The target was a transposase zinc-ribbon domain-containing protein from Bacteroidota.

Target sequence: MDEIFKIFKDIDLEAIRGMFPREEDCLKFLAQQKWKDGFVCRKCGHRNYCEGRMPSSRRCTRCKHEESAKAHTIFHHCRLPLPEAFALASVICRNPGISSYELARNLNLRQMTCWKLRKKIEECQQLLEKTEL

Starting minibinder sequence: SEELRRSLRRGIGMLEASGEVDEEIEHHVVETKQMFVNFVRRNIALVRRNEAARRGFRALRAFIATDDDSAETLAAVLKAVLEGVESVVAAAQ

Co-folded model of the target and the binder:
């Protein structure tokens, strides 16, 4: 995720929209970043995979556990289409002081959606103290 | 933390009275959740020692991880958070 945040911070919104116009483009990028050091099955630790059912997903060849490209990223369980979620993430990373209200108005999104993604980004960047409670 | 508790109670009341989440309720709930996040940051040692506070924080983390924004779910999260905040305040006296 750290490399993803560097890209979102350094590249303006128009460039992000041009690079990631479709869900498939987003999924390929997330898979490349998440698995850049190789695939490791989260269930059994096996390193060999085949293509899963969904685009850019990977299935462990030993235990058959499938992992989507979105899984264990800030976009997991996000309601937004991924191109819109990428745009939102880009604005958050470039404007850390921007409010969820202003994000929602500027991007025509729900405030709760903006707030949740901001918290996921903050948690990944360790801005919110994590406790095993 | 008096402000946070009042905000939590108001949010719960708005959600239970409405049964739906409109823009005004959503704004209030988002602001209240941010106040709680700030409260945890300022009081992390007390939160770690307090089971009700830990439950409230876990409820919020689970909510962030899910796409369920229904009025019932939001109210339940705020109630769990309120219980935790009240417990921390009581223990601090």
């Amino acid at each position: 995720m750290d490399e993803i945040f560097k890209i979102f911070k350094d590249i303006d919104l128009e460039a992000i929209r041009g690079m990631f116009p479709r869900e498939e483009d987003c999924l390929k990028f997330l898979a490349q970043q998440k698995w850049k050091d190789g695939f490791v099955c989260r269930k059994c630790g096996h390193r060999n995979y085949c293509e899963g059912r969904m685009p850019s997903s990977r299935r462990c060849t030993r235990c058959k556990h499938e992992e989507s490209a979105k899984a264990h990223t800030i976009f997991h369980h996000c309601r937004l289409p991924l191109p819109e979620a990428f745009a939102l993430a880009s604005v958050i990373c470039r404007n850390p002081g921007i409010s969820s209200y202003e994000l929602a108005r500027n991007l025509n999104l729900r405030q709760m959606t903006c707030w949740k993604l901001r918290k996921k980004i903050e948690e990944c960047q360790q801005l919110l103290e994590k406790t095993e409670l | 933390s008096e402000e946070l508790r009042r905000s939590l109670r108001r949010g719960i009341g708005m959600l239970e009275a409405s049964g739906e989440v409109d823009e005004e309720i959503e704004h209030h709930v988002v602001e209240t959740k941010q106040m709680f996040v700030n409260f945890v940051r300022r009081n992390i040692a007390l939160v770690r020692r307090n089971e009700a506070a830990r439950r409230g924080f876990r409820a919020l983390r689970a909510f962030i991880a899910t796409d369920d924004d229904s009025a019932e779910t939001l109210a339940a999260v705020l109630k769990a958070v309120l219980e935790g905040v009240e417990s921390v305040v009581a223990a601090a006296q």

All structures and binding changes described here were computed, and none was measured in the lab.

The first variant, D68S, replaced a loop aspartate of the binder that only grazed Arg79 and Lys116 of the target. The predicted binding call for D68S was a loss, and the starting design remained the baseline. The variant had no reliable pose, so its contacts could not be read. Charges attract without close packing, and the aspartate may have helped simply by holding a negative charge near these basic side chains.

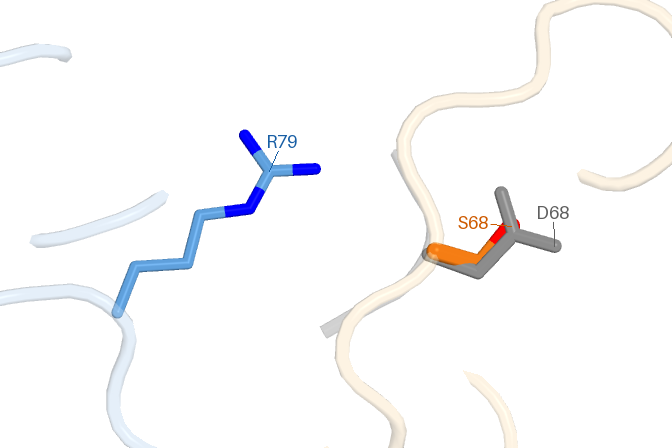
D68S overlaid on the baseline pose near target Arg79, with the old side chain in gray, the new one in orange and the target in blue. Only one of the repeated predictions is pictured each time, with dashes for its possible hydrogen bonds; the text follows the consensus of the predictions, so the two can differ.

F63L altered the binder's fourth helix, where Phe63 packed against target Met112 and Lys116 and hydrogen-bonded to Lys116 through its backbone. The binder carrying F63L underperformed the baseline in predicted binding. No dependable arrangement of the complex emerged. Leucine has the same backbone and is also hydrophobic, so the likely deficit was the broad ring, a good surface for methionine and for the aliphatic stem of lysine.

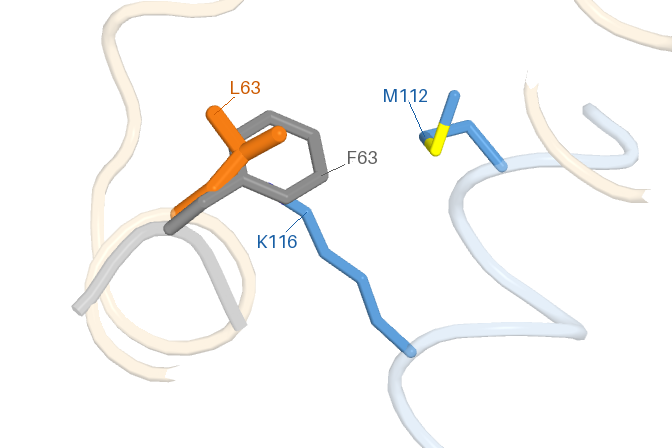
F63L overlaid on the baseline pose, with target Met112 and Lys116.

K33I changed a lysine in the binder's second helix that lay against target Trp115. Relative to the baseline, K33I made the predicted interaction weaker. The variant could not be placed on the target with confidence. A hydrophobic side chain might seem a natural partner for tryptophan, but isoleucine is branched close to the backbone and has no polar end, and either feature may have suited this spot poorly.

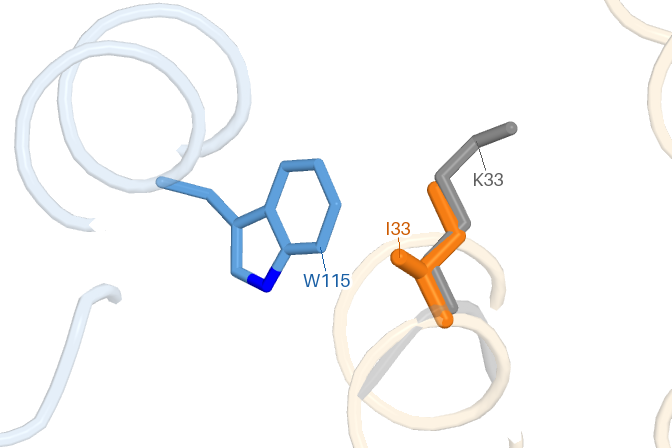
K33I overlaid on the baseline pose, with target Trp115.

I64T concerned the fourth helix, where the binder's Ile64 packed against Trp115, Lys119 and Lys120 of the target. With this substitution, the binder was expected to bind worse. Its position on the target became uncertain. Threonine keeps the branched shape of isoleucine but is shorter and bears a hydroxyl, so it probably supplied too little nonpolar surface for the indole ring and the lysine stems.

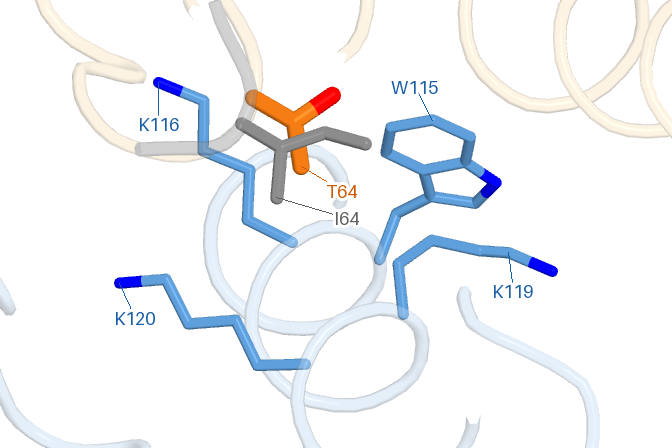
I64T overlaid on the baseline pose, with target Trp115, Lys116, Lys119 and Lys120.

R48Q replaced an arginine in the binder's third helix that formed a salt bridge with target Glu129 and rested on Thr131 and Leu133, in the target's C-terminal tail. The computed verdict on R48Q was a loss. There was no trustworthy pose to inspect. Glutamine can donate hydrogen bonds, but it lacks the charge and reach of arginine, both plausibly useful for holding an acidic tail.

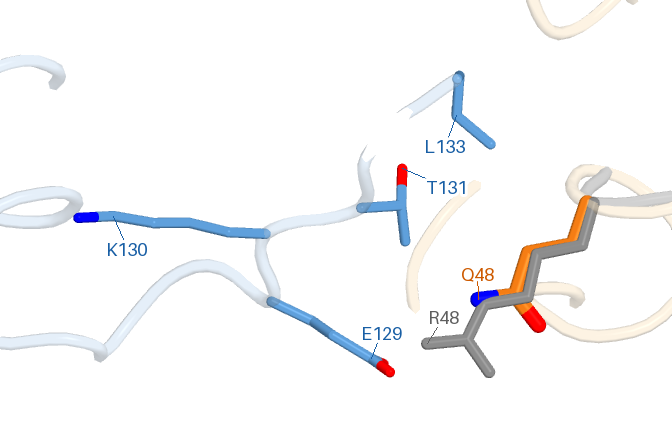
R48Q overlaid on the baseline pose, with target Glu129, Lys130, Thr131 and Leu133.

I44R lay one turn earlier in the same helix, where the binder's Ile44 touched target Thr131. This variant fell short of the baseline in modelled binding. Its contacts were left unresolved. Although target Glu129 offered an opposite charge nearby, a compact nonpolar side chain may have made a better resting place for the tail than a long, charged one.

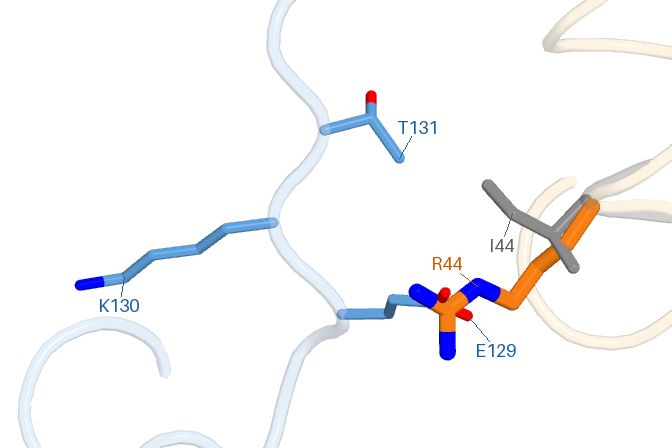
I44R overlaid on the baseline pose, with target Glu129, Lys130 and Thr131.

R61L exchanged an arginine in the binder's fourth helix that hydrogen-bonded to the backbone of target Thr131. Compared with the baseline, R61L weakened the predicted interaction. The complex had no well-defined geometry. A leucine side chain can neither donate a hydrogen bond nor complement an acidic neighbor such as target Glu123, which suggested that the position needed a polar group on a long arm.

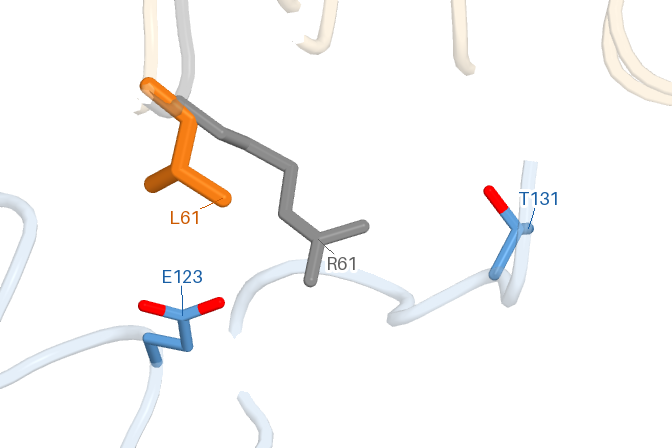
R61L overlaid on the baseline pose, with target Glu123 and Thr131.

K33F returned to the binder's Lys33 and its contact with target Trp115. Given a phenylalanine there, the binder was predicted to bind less well. No credible pose was found, and hence no evidence that the rings stacked. Both an aliphatic and an aromatic replacement had now lost ground, so hydrophobic bulk appeared to be a poor match for this side of Trp115.

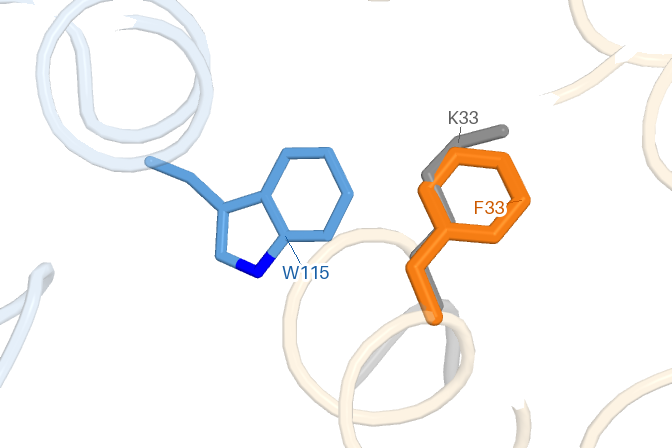
K33F overlaid on the baseline pose, with target Trp115.

Q34R changed the next residue of the second helix, the binder's Gln34, which hydrogen-bonded to target Trp115 and Lys119. The predicted call for Q34R was a loss. The binding mode could not be established. The glutamine amide can accept hydrogen bonds from an indole NH or a lysine ammonium group, whereas the arginine side chain only donates them. It would also have brought a like charge close to Lys119.

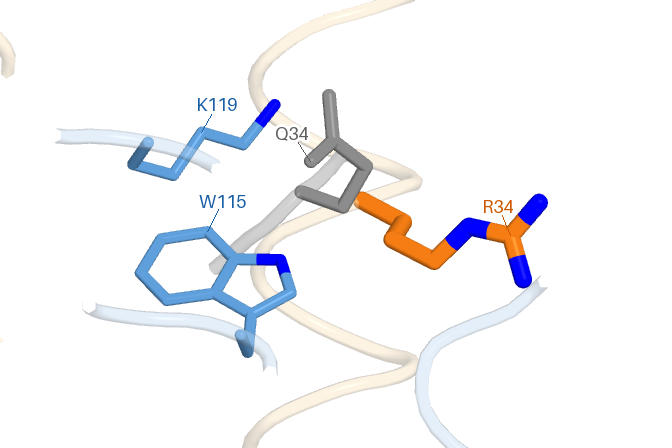
Q34R with target Trp115 and Lys119.

T66S removed a methyl group in the loop after the fourth helix, where the backbone of the binder's Thr66 hydrogen-bonded to target Lys116. The binder carrying T66S outperformed the baseline in predicted binding and became the new baseline. Ser66 kept the same backbone bond. Elsewhere, binder Arg41 left target Leu128, Arg48 lost its salt bridge to target Glu129, and Arg58 lost its hydrogen bond to the backbone of target Leu133. These contacts did not explain the gain, though an unbranched residue may have let the loop settle more easily.

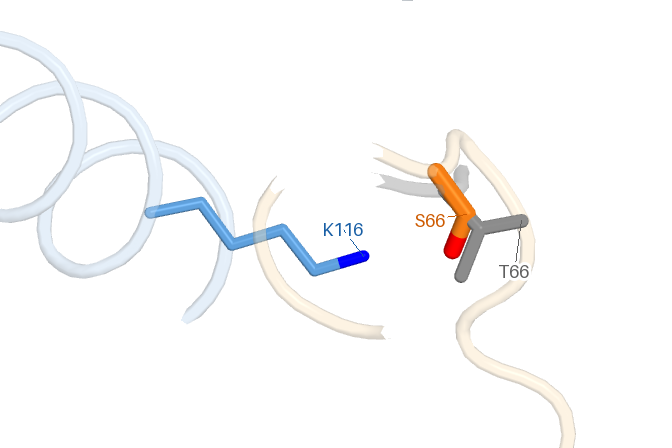
T66S with target Lys116.

K79E, made on the T66S baseline, reversed the charge of the binder's Lys79, a fifth-helix residue with no steady contact with the target. Relative to the baseline, it made the predicted interaction much weaker. The variant lacked a reliable pose, and no direct contact accounted for so large an effect. The reversal may have disturbed the binder's own charge balance or the packing of its helices.

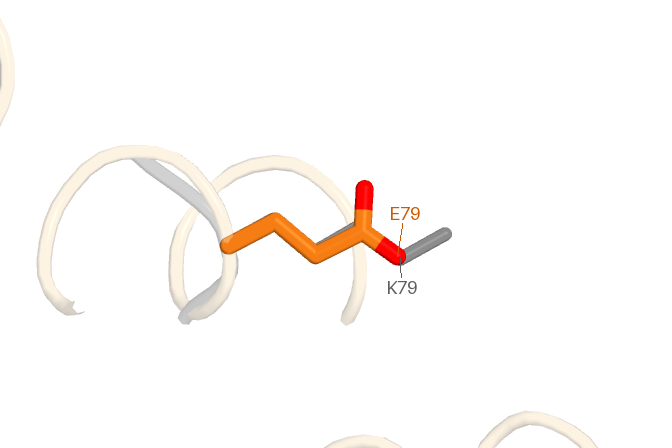
K79E overlaid on the baseline pose, with no target residue close enough to be drawn.

F57Y added a hydroxyl to the binder's Phe57, a fourth-helix residue that packed against target Leu133. With this substitution, the binder was expected to bind far better, and T66S+F57Y became the baseline. Tyr57 still packed against Leu133, while binder Val47 lost its contact with that residue. The packing alone did not explain the size of the gain. Tyrosine preserves the aromatic face and adds a hydrogen-bonding group, a combination that plausibly suited a tail offering both a leucine and exposed backbone.

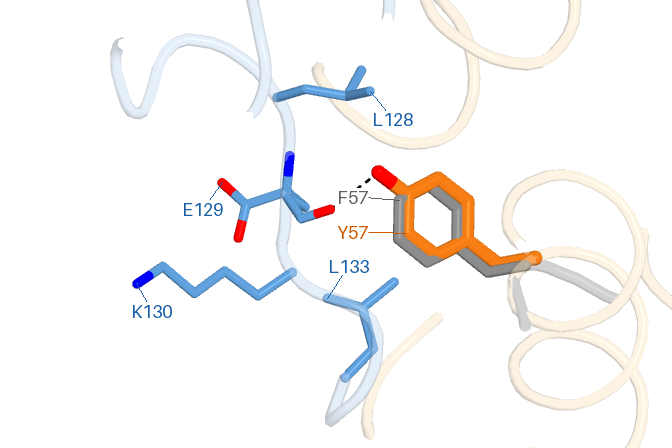
F57Y with target Leu128, Glu129, Lys130 and Leu133.

V37P placed a proline in the binder's second helix, where Val37 made only glancing contact with target Trp115 and Leu128. The computed call for V37P was a large loss. Pro37 had no steady contact with the target. The binder's Gln34 lost its hydrogen bonds to Trp115 and Lys119, and Leu60 came away from Trp115. New packing of binder Ile44, Val47 and Phe63 against target Thr131, Leu133 and Trp115, respectively, did not compensate. Proline lacks the backbone NH that a helix needs, so it probably distorted the turn holding Gln34 in place.

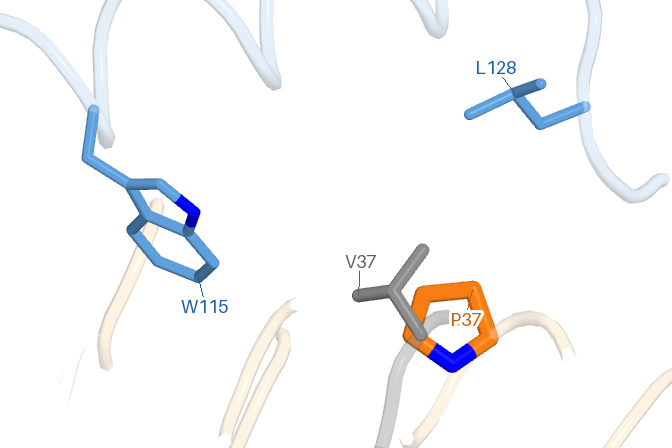
V37P with target Trp115 and Leu128.

E26N altered the second helix at the binder's Glu26, which packed against target Arg110, Gln111 and Met112, formed a salt bridge with Arg110 and hydrogen-bonded to the backbone of Met112. This variant fell far below the baseline in predicted binding. It had no settled position on the target. Asparagine is neutral and one methylene shorter, so it could not keep the salt bridge and was unlikely to reach the arginine and the backbone together.

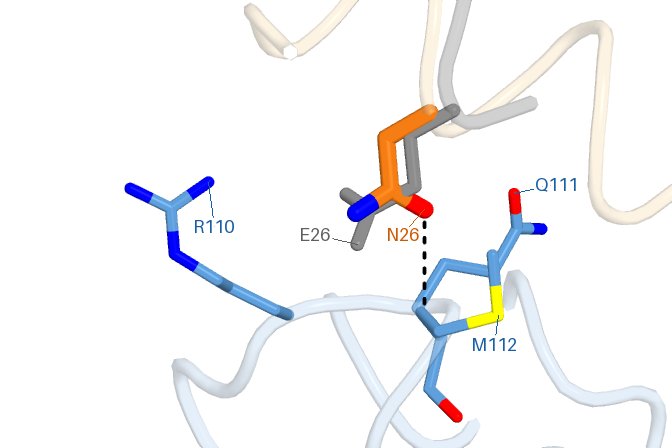
E26N with target Arg110, Gln111 and Met112.

K33N put a small amide in place of the binder's Lys33, which still lay against target Trp115. Compared with the baseline, K33N strengthened the predicted interaction, and it was carried forward with T66S and F57Y. Asn33 packed against Trp115 as the lysine had, so the contacts gave no direct explanation. Shedding a positive charge near a basic surface may have helped, but isoleucine and phenylalanine had also removed that charge, albeit on the starting design. Together, the variants suggested a preference for a small, neutral, polar side chain.

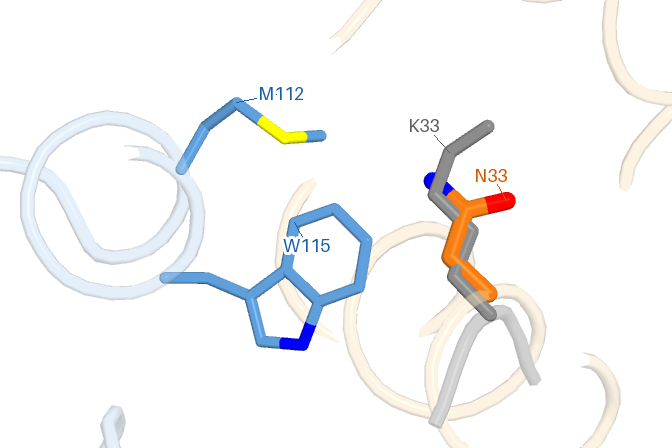
K33N with target Met112 and Trp115.

A65D introduced an acid at the end of the binder's fourth helix, where Ala65 just brushed target His76, His77 and Lys120. With this substitution, the binder was predicted to bind about equally well, and the baseline stayed at T66S+F57Y+K33N. Asp65 brushed the same residues and formed no salt bridge with Lys120. The position was probably too exposed for the added charge to matter much.

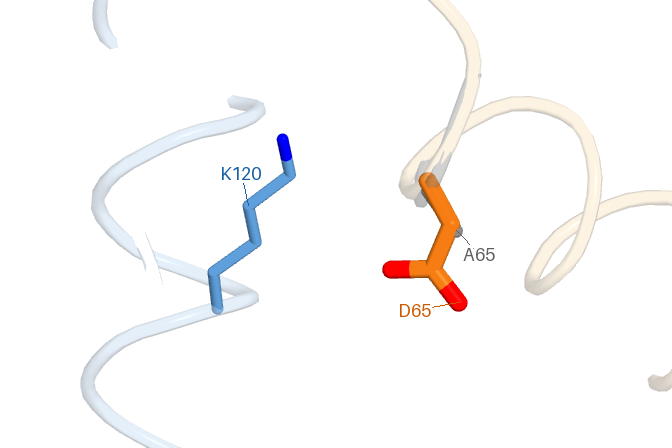
A65D with target Lys120.

D68E lengthened the binder's loop residue Asp68, which lay in marginal contact with target Arg79 and Lys116. The predicted call for D68E was essentially no change, and it was not retained. The backbone of Glu68 hydrogen-bonded to Lys116, while binder Asp69 lost its salt bridge to that lysine. Farther away, binder His27 gained a contact with target Tyr101. The changes may have offset one another. Set beside D68S, the result suggested that negative charge mattered more here than side-chain length.

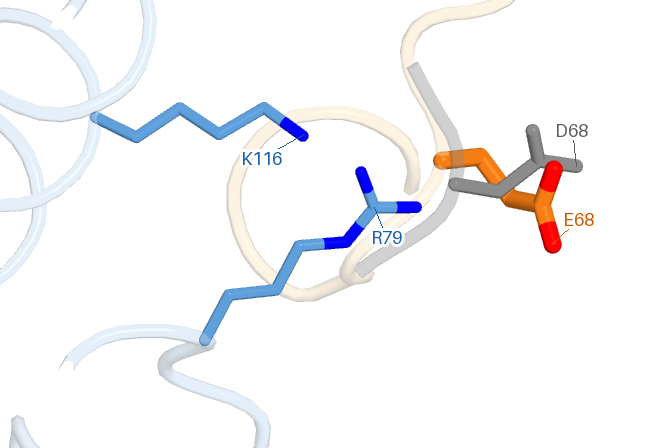
D68E with target Arg79 and Lys116.

V30L enlarged the binder's Val30, a second-helix residue nestled against target Gln111, Met112 and Trp115. The binder carrying V30L greatly underperformed the baseline in modelled binding. Leu30 touched the same residues, but binder Glu26 no longer packed against target Arg110, Val29 left Met112, and Leu60 left Trp115. The binder gained contacts from Arg58 to the backbone of Leu133 and from Leu74 to Met112. The larger side chain probably acted as a wedge, keeping its own partners while displacing its neighbors from theirs.

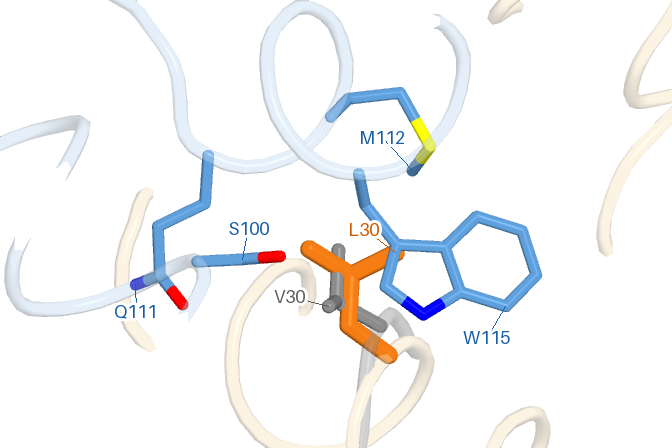
V30L with target Ser100, Gln111, Met112 and Trp115.

The best design overall was K33N+F57Y+T66S. It was predicted to bind far better than the starting design, with a confidently modelled interface.

Final sequence: SEELRRSLRRGIGMLEASGEVDEEIEHHVVETNQMFVNFVRRNIALVRRNEAARRGYRALRAFIASDDDSAETLAAVLKAVLEGVESVVAAAQ

In this complex, binder Tyr57 hydrogen-bonded to the backbone of target Glu129, consistent with a role for the added hydroxyl. Binder Arg48 again formed a salt bridge with Glu129, Arg61 paired with target Glu123, and Ile44 rested on Glu129 and Leu133.

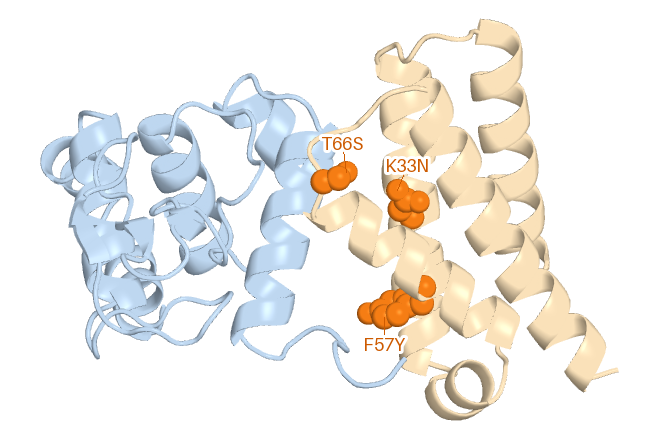
The whole final complex, with the target in pale blue, the binder in pale orange and the side chains that differ from the start as orange spheres.

The predictions favored a closely fitted nonpolar core over the target helix bearing Met112 and Trp115. On the binder, this meant a compact valine at position 30, an aromatic ring at 63 and a fully hydrophobic isoleucine at 64, supported by Val29 and Leu60. Around that core, they favored a glutamate at 26 for target Arg110 and the Met112 backbone, a small neutral amide at 33 beside Trp115, and a hydrogen-bond acceptor at 34 for Trp115 and Lys119. Near target Arg79 and Lys116, the preferred binder loop had serine at 66 and an acid of either length at 68. Toward the target's C-terminus, the predictions favored tyrosine at binder position 57, isoleucine at 44 and arginines at 48 and 61, which together met Glu123, Glu129 and Leu133.

The changes they disfavored were extra bulk at binder position 30, large hydrophobic groups at 33, smaller side chains at 63 or 64, positive charge at 34 or 44, and loss of charge at 26, 48, 61 or 68. Proline at 37 and charge reversal at 79 also carried large predicted penalties, although neither binder position had more than a slight contact with the target.